User: The target is ferrochelatase from Bacillaceae.

Target sequence: MERKKIGLLVMAYGTPYQEEDIIPYYTHIRHGKRPSDDMIADLKNRYNHIGGISPLAKITLAQAKKLEEALNSRQNKVEYVMYLGLKHISPFIEDAIEQMKRDQMEEAVTMIASAFPLFLRISCLQSCRENHHFSHH

Starting antibody Fv, numbered sequentially along each chain (H: heavy, L: light): VH: QVQLVESGGGLVQPGRSLRLSCAASGFTFSEDDMHWVRQVPGKGLEWVSGIDDDGIIAVYADFVKGRFTIARDNAKNSLFLQMNSLRAEDTALYYCAKHSLGDSEPGSGIDVWGQGTTVTVSS VL: AIQMTQSPSSLSASVGDRVTITCRTSQTTIFNLNWYQQKPGKAPKLLIYDTSNLESGVPSRFSGSGYGTDFTLTISSLQPEDFATYFCQQDFDLMLAFGQGTKVEIK

Computed backbone of the complex, before any changes:
């Protein structure tokens, strides 16, 4: 039997992927107001203190992929197709929703993720088919 | 003057529902993340739920277990907490709380608190 | 969730004493560590944001410091109006965590 496809929209605040992303990322958080040079330097220093920028984005993506795999491995009635949507950096939530529409997803489940040990909440864009929770740590 | 005013608390039986409201004034409500924080009298502060500035991302403490829903209406400068399946342990004073800009912005904190609205869950 | 531990849970002090309260977090983050003061029957009041910045109107006898997972609130010379409960709070994306509080009482 052919599986019905359901969008799995994983949402998070997002983090920069690299140093060049800091200005647009921080500007987006500030509603279009570019941060001062001191603010940019401060944020760069905070990321350096925790081991740099790039691990955080990889953690978020890995969590989203593992969730997709787990949901698909535990049943065979539907196929979940993961879409990543970030609040403050690409891929943006709006772009993910547009891609789901282009892929003709009529239903979706939404989840919240973070680059840090996290709380996930399942919600639906149109209808809810399945719930999945992680405890945050 | 920046102000948050909670309402909708009261006495209810276990298993029933309440909807808390928070009216905001004196600032650009649509630019700030909002939170509900509760406190049992004589006890500590306990974060309940948060919602981002445009209302798309909502997060909840583990104890909520799907029973509560946070929402905002930016056109009406209002924050809400729908509380279903209430339990005795939900008895507390519930604060509406405003974080300055996004929680990820360095140099920010919860700069405005309401006076709270009391929820009592008892037979 | 981030675990937050304040020390001590309570203390007794005299006016003029130097008071130190510590807050330990379970992990290092890039997000803000804040301090609040709460008097009985009142809402919490932001005291210090982002480790060491005094909120407007907060007296200079209050100071904050910290590194990594260890943070400190100091009152250099305790005044009668400083008898209150103090909370540390960690931002973590859209999530918040609070310490259990430290009650400062008159000796």
């Amino acid at each position: 039997m052919e599986r019905k496809k359901i969008g799995l929209l994983v949402m998070a605040y997002g983090t920069p992927y690299q140093e060049e992303d800091i200005i647009p990322y921080y500007t987006h958080i500030r509603h279009g107001k570019r941060p001062s040079d001191d603010m940019i330097a401060d944020l760069k220093n905070r990321y350096n203190h925790i081991g740099g920028i790039s691990p955080l984005a990889k953690i978020t993506l890995a969590q989203a992929k593992k969730l997709e795999e787990a949901l698909n491995s535990r049943q065979n009635k539907v196929e979940y197709v993961m879409y990543l949507g970030l609040k403050h950096i690409s891929p943006f939530i709006e772009d993910a929703i547009e891609q789901m529409k282009r892929d003709q997803m009529e239903e979706a489940v939404t989840m919240i993720a973070s680059a840090f040990p996290l709380f996930l909440r399942i919600s639906c864009l149109q209808s809810c088919r399945e719930n999945h929770h992680f405890s945050h740590h | 003057q920046v102000q948050l005013v909670e309402s909708g608390g009261g006495l209810v039986q276990p298993g029933r529902s309440l909807r808390l409201s928070c009216a905001a004034s004196g600032f650009t409500f649509s630019e700030d993340d909002m939170h509900w924080v509760r406190q049992v009298p004589g006890k500590g502060l306990e974060w309940v739920s948060g919602i981002d500035d445009d209302g798309i991302i909502a997060v909840y403490a583990d104890f909520v277990k799907g029973r509560f829903t946070i929402a905002r209406d930016n056109a009406k400068n209002s924050l809400f907490l729908q509380m279903n399946s209430l339990r005795a342990e939900d008895t507390a004073l519930y604060y509406c709380a405003k974080h300055s800009l996004g929680d990820s912005e360095p140099g920010s904190g919860i700069d405005v608190w309401g006076q709270g609205t009391t929820v009592t869950v008892s037979s | 969730a981030i675990q937050m531990t304040q020390s001590p849970s309570s203390l007794s002090a005299s006016v003029g004493d130097r008071v130190t309260i510590t807050c330990r977090t379970s992990q290092t983050t890039i997000f803000n560590l804040n301090w609040y003061q709460q008097k009985p029957g009142k809402a919490p009041k932001l005291l210090i944001y982002d480790t060491s910045n005094l909120e407007s109107g907060v007296p200079s006898r209050f100071s904050g410091s910290g590194y990594g997972t260890d943070f400190t609130l100091t009152i250099s010379s305790l005044q009668p109006e400083d008898f209150a409960t103090y909370f540390c709070q960690q931002d973590f994306d859209l999530m918040l965590a609070f310490g259990q509080g430290t009650k400062v009482e008159i000796k």

Every structure and binding outcome discussed here is a computed prediction rather than a measurement.

Take a mutant with valine in place of H:Ile57, which rests against the target's Lys87, Ile93 and Ile112, and phenylalanine in place of L:Gln27, which meets its Pro117. Which binds more tightly, mutant or starting design?

Reply: The starting design is predicted to, so it remains the baseline. H:Val57 only grazes the target's Ala12 and Ile112, and L:Phe27 finds no lasting partner. The binder shifts, losing L:Phe92's contact with Pro117 and L:Asp93's hydrogen bond to Ser114. Valine may be too short, but either substitution could be responsible.

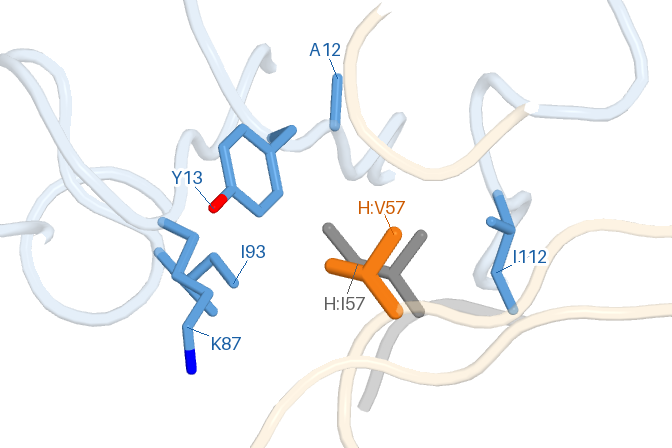
Valine in place of H:Ile57 near Ala12, Lys87, Ile93 and Ile112, with the old side chain gray, the new one orange and target residues blue. Each close-up shows one of several predicted models, with close polar atoms joined by dashes; the text goes by what most predictions agree on, which may be fewer bonds.

User: Consider glutamate in place of L:Asp50, which forms a salt bridge with the target's Arg46 near the like-charged Asp42, and threonine in place of L:Leu94, which touches its Tyr13. Would dropping this mutant mean missing a better binder?

Reply: No, drop it; predicted binding declines. L:Glu50 keeps the salt bridge, but L:Thr94 loses Tyr13, and the binder moves, separating L:Phe92 from the target's Pro117. Losing nonpolar contact with the tyrosine ring is a plausible cause, though not an isolated one.

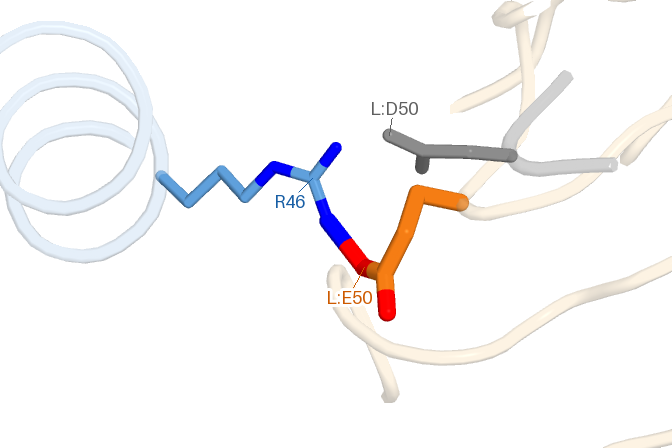
Glutamate in place of L:Asp50, with the target's Arg46.

User: H:Glu31 lies against the target's His31 and makes a backbone hydrogen bond to it, while L:Asp93 hydrogen-bonds to its Ser114. With lysine in place of H:Glu31 and glutamine in place of L:Asp93, is binding weaker or stronger?

Reply: Stronger, the predictions say, and this becomes the baseline. H:Lys31 keeps the same contacts, while L:Gln93 reaches the target's Tyr13 and hydrogen-bonds to its Gly14 backbone. The binder resettles: L:Ile2 and L:Met95 meet Phe116 and L:Asn32 bonds to Arg46, while H:Asp33 loses Tyr13, H:Ile57 loses Ile93 and L:Phe92 loses Pro117. The longer, neutral amide may suit this loop, but the credit cannot be divided.

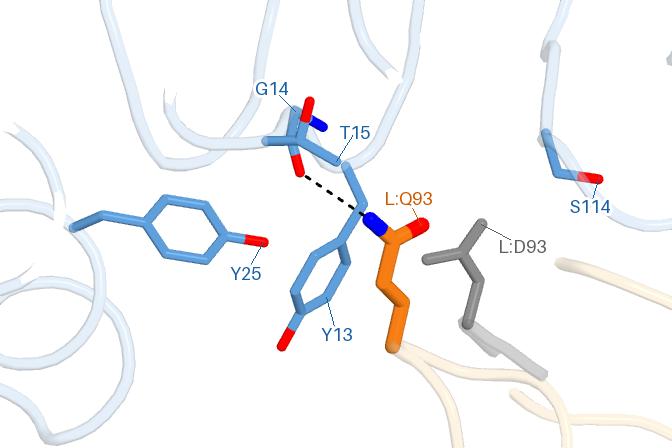
Glutamine in place of L:Asp93, with the target's Tyr13, Gly14 and Ser114.

User: L:Met95 now lies against the target's Phe116 and Phe119. With leucine in place of L:Met95, does the binder become less sticky?

Reply: No, it is modelled as about equally sticky, so methionine stays. Leucine leaves both rings and just brushes the target's Ser114, suggesting those aromatic contacts contribute little.

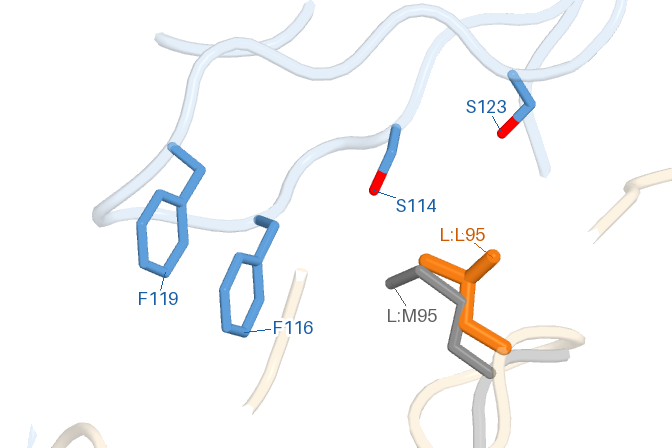
Leucine in place of L:Met95, with the target's Ser114, Phe116 and Phe119.

User: H:Gly102 skims the target's Arg30 and Lys33. L:Ile30 nestles among its Arg46, Tyr47 and Ile50, with a backbone hydrogen bond to Arg46. What happens with alanine in place of H:Gly102 and leucine in place of L:Ile30?

Reply: Predicted binding stays put, and neither is kept. H:Ala102 grazes Arg30, while L:Leu30 lets go of Arg46 but holds Tyr47 and Ile50. A similarly sized hydrophobic side chain seems to serve that patch adequately.

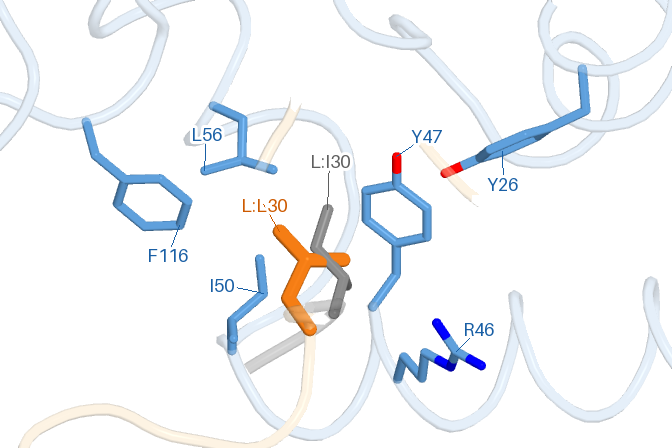
Leucine in place of L:Ile30, with the target's Arg46, Tyr47 and Ile50.

User: In the baseline, H:Ile57 in CDR-H2 contacts the target's Ala12 and Lys87. Which binds more tightly, the baseline or a mutant with leucine in place of H:Ile57?

Reply: The mutant is predicted to, and it becomes the baseline. Leucine fits against the target's Met11, Tyr13, Lys87 and Ile112, and as the only substitution it earns the credit. It is isoleucine's size but branches farther from the backbone, which probably fills this largely nonpolar site better.

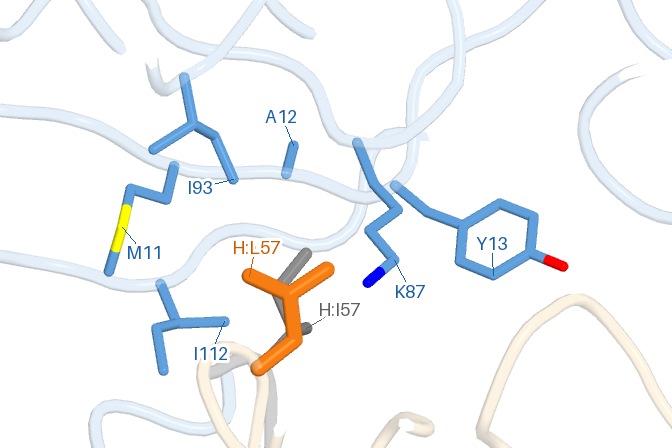
Leucine in place of H:Ile57, with the target's Met11, Ala12, Tyr13, Lys87 and Ile112.

User: On this baseline, L:Met95 touches the target's Ser114 and Phe119. Would skipping leucine in place of L:Met95 here mean missing a better binder?

Reply: No, computed binding is about the same, and methionine stays. Leucine again makes only glancing contact with Ser114, so the position appears tolerant in both backgrounds.

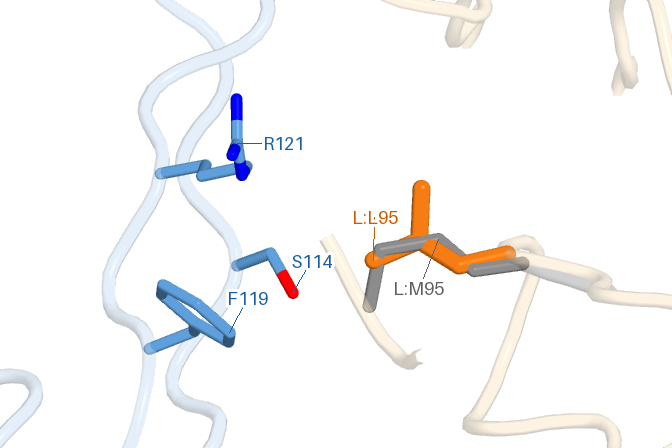
Leucine in place of L:Met95, with the target's Ser114, Phe119 and Arg121.

User: H:Gly102 in CDR-H3 is only just in reach of the target's Arg30. Would threonine in place of H:Gly102 bind weaker or stronger?

Reply: Probably neither; the prediction is roughly equal, and glycine stays. Threonine settles against the target's His31, so there is room for a side chain, but this contact apparently adds little.

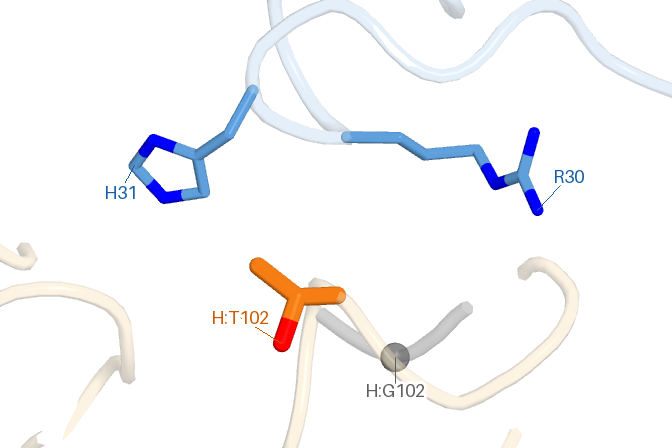
Threonine in place of H:Gly102, with the target's Arg30 and His31.

User: L:Phe31 brushes the target's Arg46. Does valine in place of L:Phe31 make the binder less sticky?

Reply: No, it is expected to be about as sticky, and the baseline holds. L:Val31 makes a backbone hydrogen bond to Arg46, while L:Ile30 loses its own and H:Pro106 leaves the target's Tyr26. The gain and losses may roughly cancel.

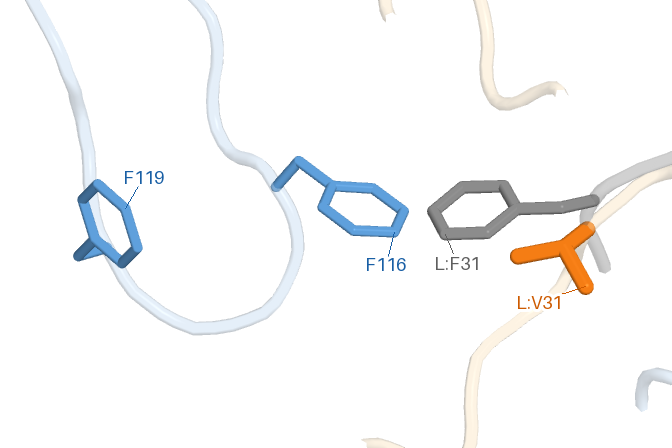
Valine in place of L:Phe31, with the target's Phe116 and Phe119.

User: H:Lys31 holds the target's His31, and L:Gln93 engages its Tyr13 and Gly14 backbone. What happens with glutamate in place of H:Lys31 and glycine in place of L:Gln93?

Reply: Predicted binding goes down, so lysine and glutamine stay. H:Glu31 keeps the His31 contacts, but L:Gly93 has no side chain to bond with Gly14 and scarcely reaches Tyr13. That points toward glutamine's importance, although the charge reversal at H:31 could also matter.

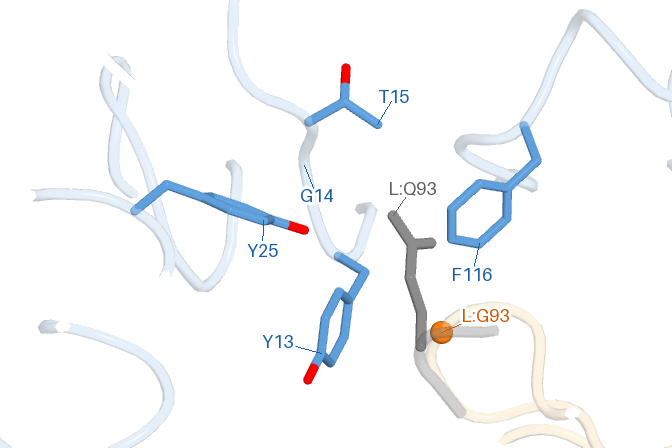
Glycine in place of L:Gln93, with the target's Tyr13 and Gly14.

User: H:Leu101 lightly touches the target's Ile29 and Arg30. Compare isoleucine in place of H:Leu101 with the baseline: which binds more tightly?

Reply: Neither; they look equivalent in the predictions, so leucine stays. Isoleucine sits more firmly against Ile29, while L:Met95 loses the target's Ser114. Either branching pattern seems acceptable here.

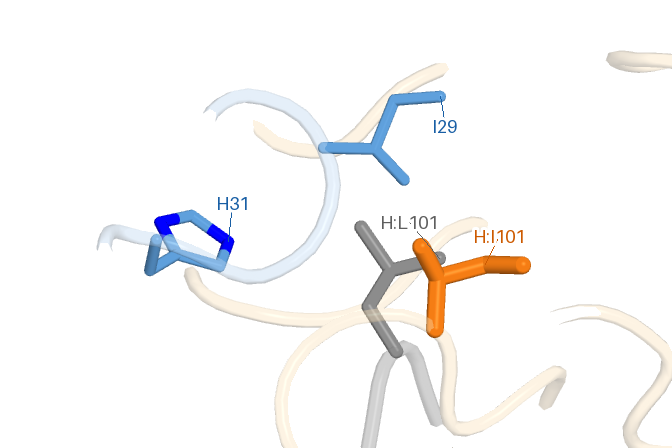
Isoleucine in place of H:Leu101, with the target's Ile29 and His31.

User: What about leucine in place of L:Phe31, with its faint contact to the target's Arg46? Would leaving that out cost me a better binder?

Reply: No, it is modelled to bind about the same and is not kept. Leucine also grazes Arg46, while the binder shifts and H:Asp62 loses a salt bridge with the target's Arg121. As with valine, the aromatic ring looks dispensable.

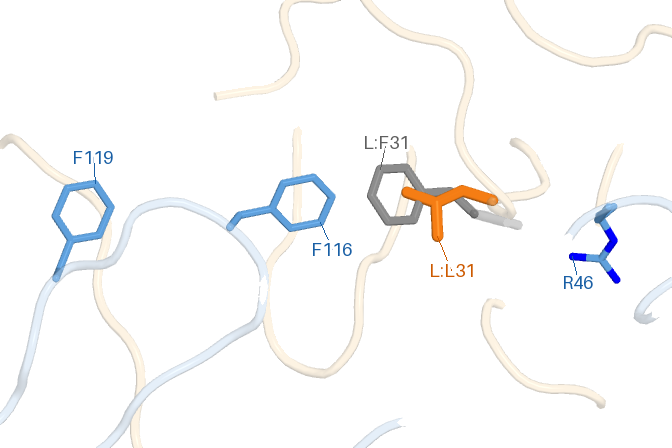
Leucine in place of L:Phe31, with the target's Arg46, Phe116 and Phe119.

User: H:Asp52 lies against the target's Lys87 in a salt bridge, and L:Thr28 skims its Ile50. With leucine in place of H:Asp52 and tyrosine in place of L:Thr28, is binding weaker or stronger?

Reply: Weaker, by prediction, so the baseline stands. H:Leu52 touches the target's Tyr13 and Lys87 without pairing charges, and L:Tyr28 spreads over Arg46, His49 and Ile50. L:Gln93 gains a hydrogen bond to Tyr25, H:Ile56 trades Met11 for Ile93, and H:Leu57 gains Ala12 but loses Tyr13 and Lys87. The new contacts may not repay the lost salt bridge and disturbed CDR-H2 fit, though neither substitution is isolated.

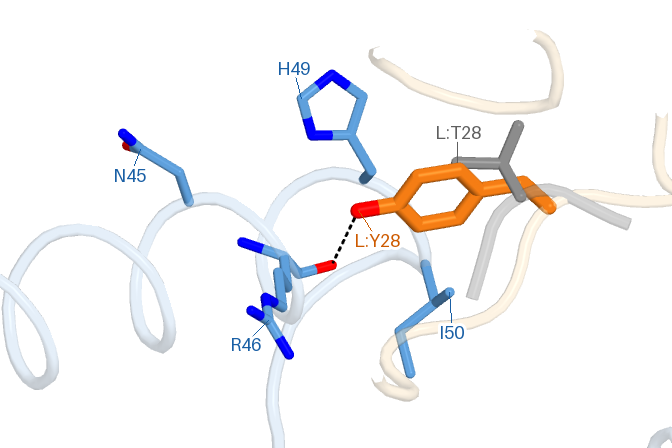
Tyrosine in place of L:Thr28, with the target's Arg46, His49 and Ile50.

User: Now take lysine in place of H:Asp52, the partner of the target's Lys87, and phenylalanine in place of H:Leu101, at the edge of its Ile29 and Arg30. Does the binder become less sticky?

Reply: Yes, it is predicted to be far less sticky, and both are discarded. No reliable binding arrangement emerges, so there are no new contacts to describe. Lysine would bring a positive charge to Lys87 and its neighbouring binder aspartates, plausibly upsetting that pairing, but the bulky phenylalanine could contribute too.

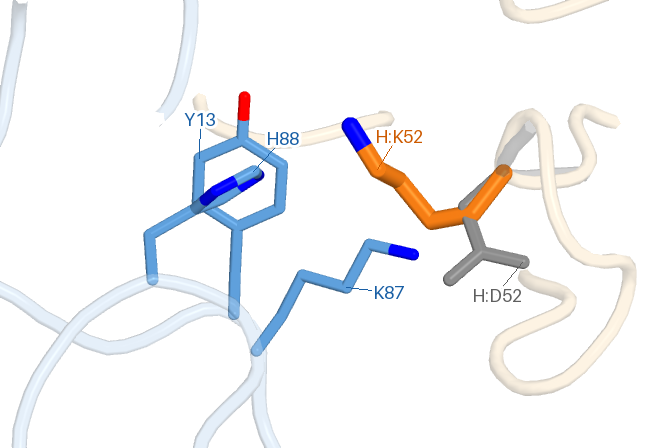
Lysine in place of H:Asp52, overlaid on the baseline's pose, with the target's Tyr13, Lys87 and His88.

User: H:Gly102 grazes the target's Arg30, and H:Glu105 lightly touches its Arg30, Ser36 and Met39. What happens with arginine in place of H:Gly102 and serine in place of H:Glu105?

Reply: Predicted binding goes up, making this the baseline. H:Arg102 forms a backbone hydrogen bond to Arg30, H:Ser105 brushes Met39, and the binder shifts, with H:Pro106 leaving the target's Tyr26. CDR-H3 may sit better, but the contacts do not clearly explain the gain or show which substitution supplies it.

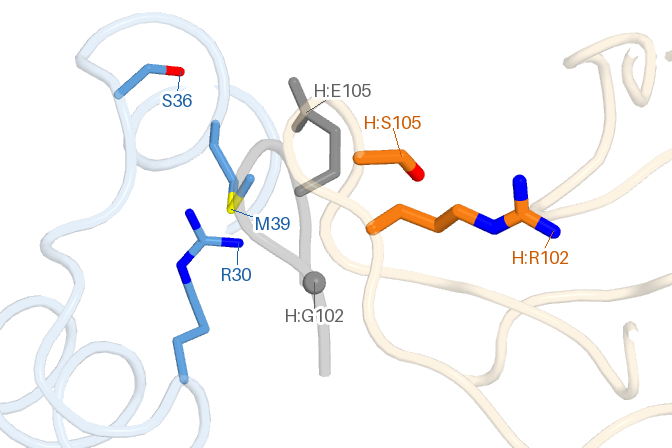
Arginine in place of H:Gly102 and serine in place of H:Glu105, with the target's Arg30, Ser36 and Met39.

User: H:Leu57 contacts the target's Met11, Tyr13, Lys87 and Ile112, and L:Ile30 its Arg46, Tyr47 and Ile50. Which binds more tightly, the baseline or a mutant with serine in place of H:Leu57 and leucine in place of L:Ile30?

Reply: The baseline does, by a wide predicted margin, and it stays. H:Ser57 makes no stable contact. L:Leu30 keeps its neighbours and adds a backbone hydrogen bond to Arg46, while L:Met95 gains the target's Phe116. Since L:Leu30 was tolerated earlier, the likelier cause is small, polar serine leaving a nonpolar site unfilled.

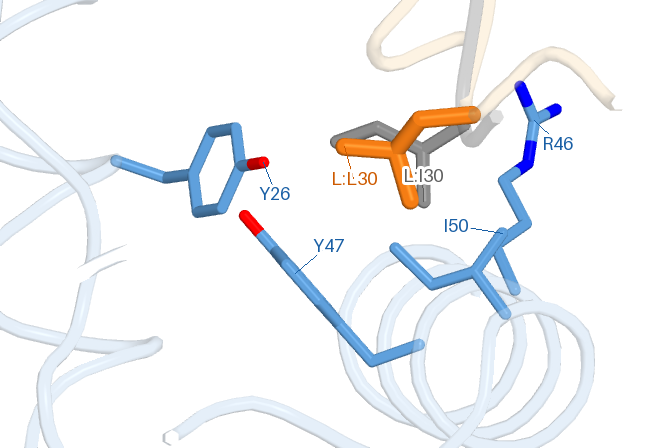
Leucine in place of L:Ile30, with the target's Tyr26, Arg46, Tyr47 and Ile50.

User: L:Thr29 just reaches the target's Ile50. Would dropping isoleucine in place of L:Thr29 mean missing a better binder?

Reply: No, drop it; computed binding declines. L:Ile29 has no consistent partner. Elsewhere, H:Ile56 gains the target's His137 and H:Asp103 a salt bridge with Arg30, while H:Leu101 loses the target's Ile29. These changes do not clearly explain the decline; threonine may help shape CDR-L1.

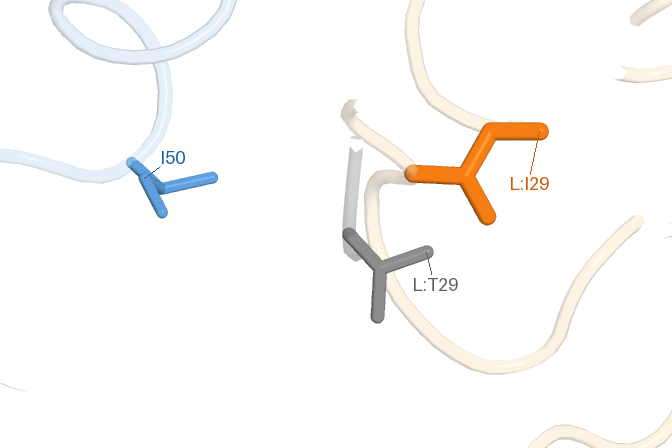
Isoleucine in place of L:Thr29, with the target's Ile50.

User: Which design is best overall, and what does this target want?

Reply: The best carries H:Lys31, H:Leu57, H:Arg102, H:Ser105 and L:Gln93. It is predicted to bind far better than the start, with a confidently modelled interface.

Final sequence: VH: QVQLVESGGGLVQPGRSLRLSCAASGFTFSKDDMHWVRQVPGKGLEWVSGIDDDGILAVYADFVKGRFTIARDNAKNSLFLQMNSLRAEDTALYYCAKHSLRDSSPGSGIDVWGQGTTVTVSS VL: AIQMTQSPSSLSASVGDRVTITCRTSQTTIFNLNWYQQKPGKAPKLLIYDTSNLESGVPSRFSGSGYGTDFTLTISSLQPEDFATYFCQQDFQLMLAFGQGTKVEIK

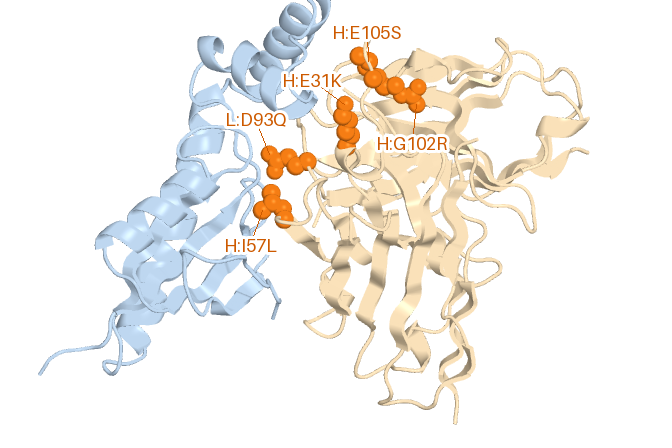
The final complex, with the target pale blue, the binder pale orange and side chains that differ from the start as orange spheres.

The predictions most clearly favor leucine at H:57, filling the site formed by the target's Met11, Tyr13, Lys87 and Ile112. Beside it, they favor aspartates at H:52, H:53 and H:54 pairing with Lys87. In CDR-L3, they favor glutamine at L:93 reaching the Gly14 backbone and leucine at L:94 against Tyr13. Along the target's Arg46, Tyr47 and Ile50, they support a branched hydrophobic residue at L:30 and an acid at L:50. Near its Arg30 and His31, they favor H:Arg102 with H:Ser105, and H:Lys31, though each helped only as part of a pair.

L:31, L:95 and H:101 tolerate aliphatic swaps without predicted gain. The predictions argue against isoleucine at L:29 and, on evidence from paired substitutions, against shrinking H:57, L:93 or L:94 and against removing or reversing the charge at H:52.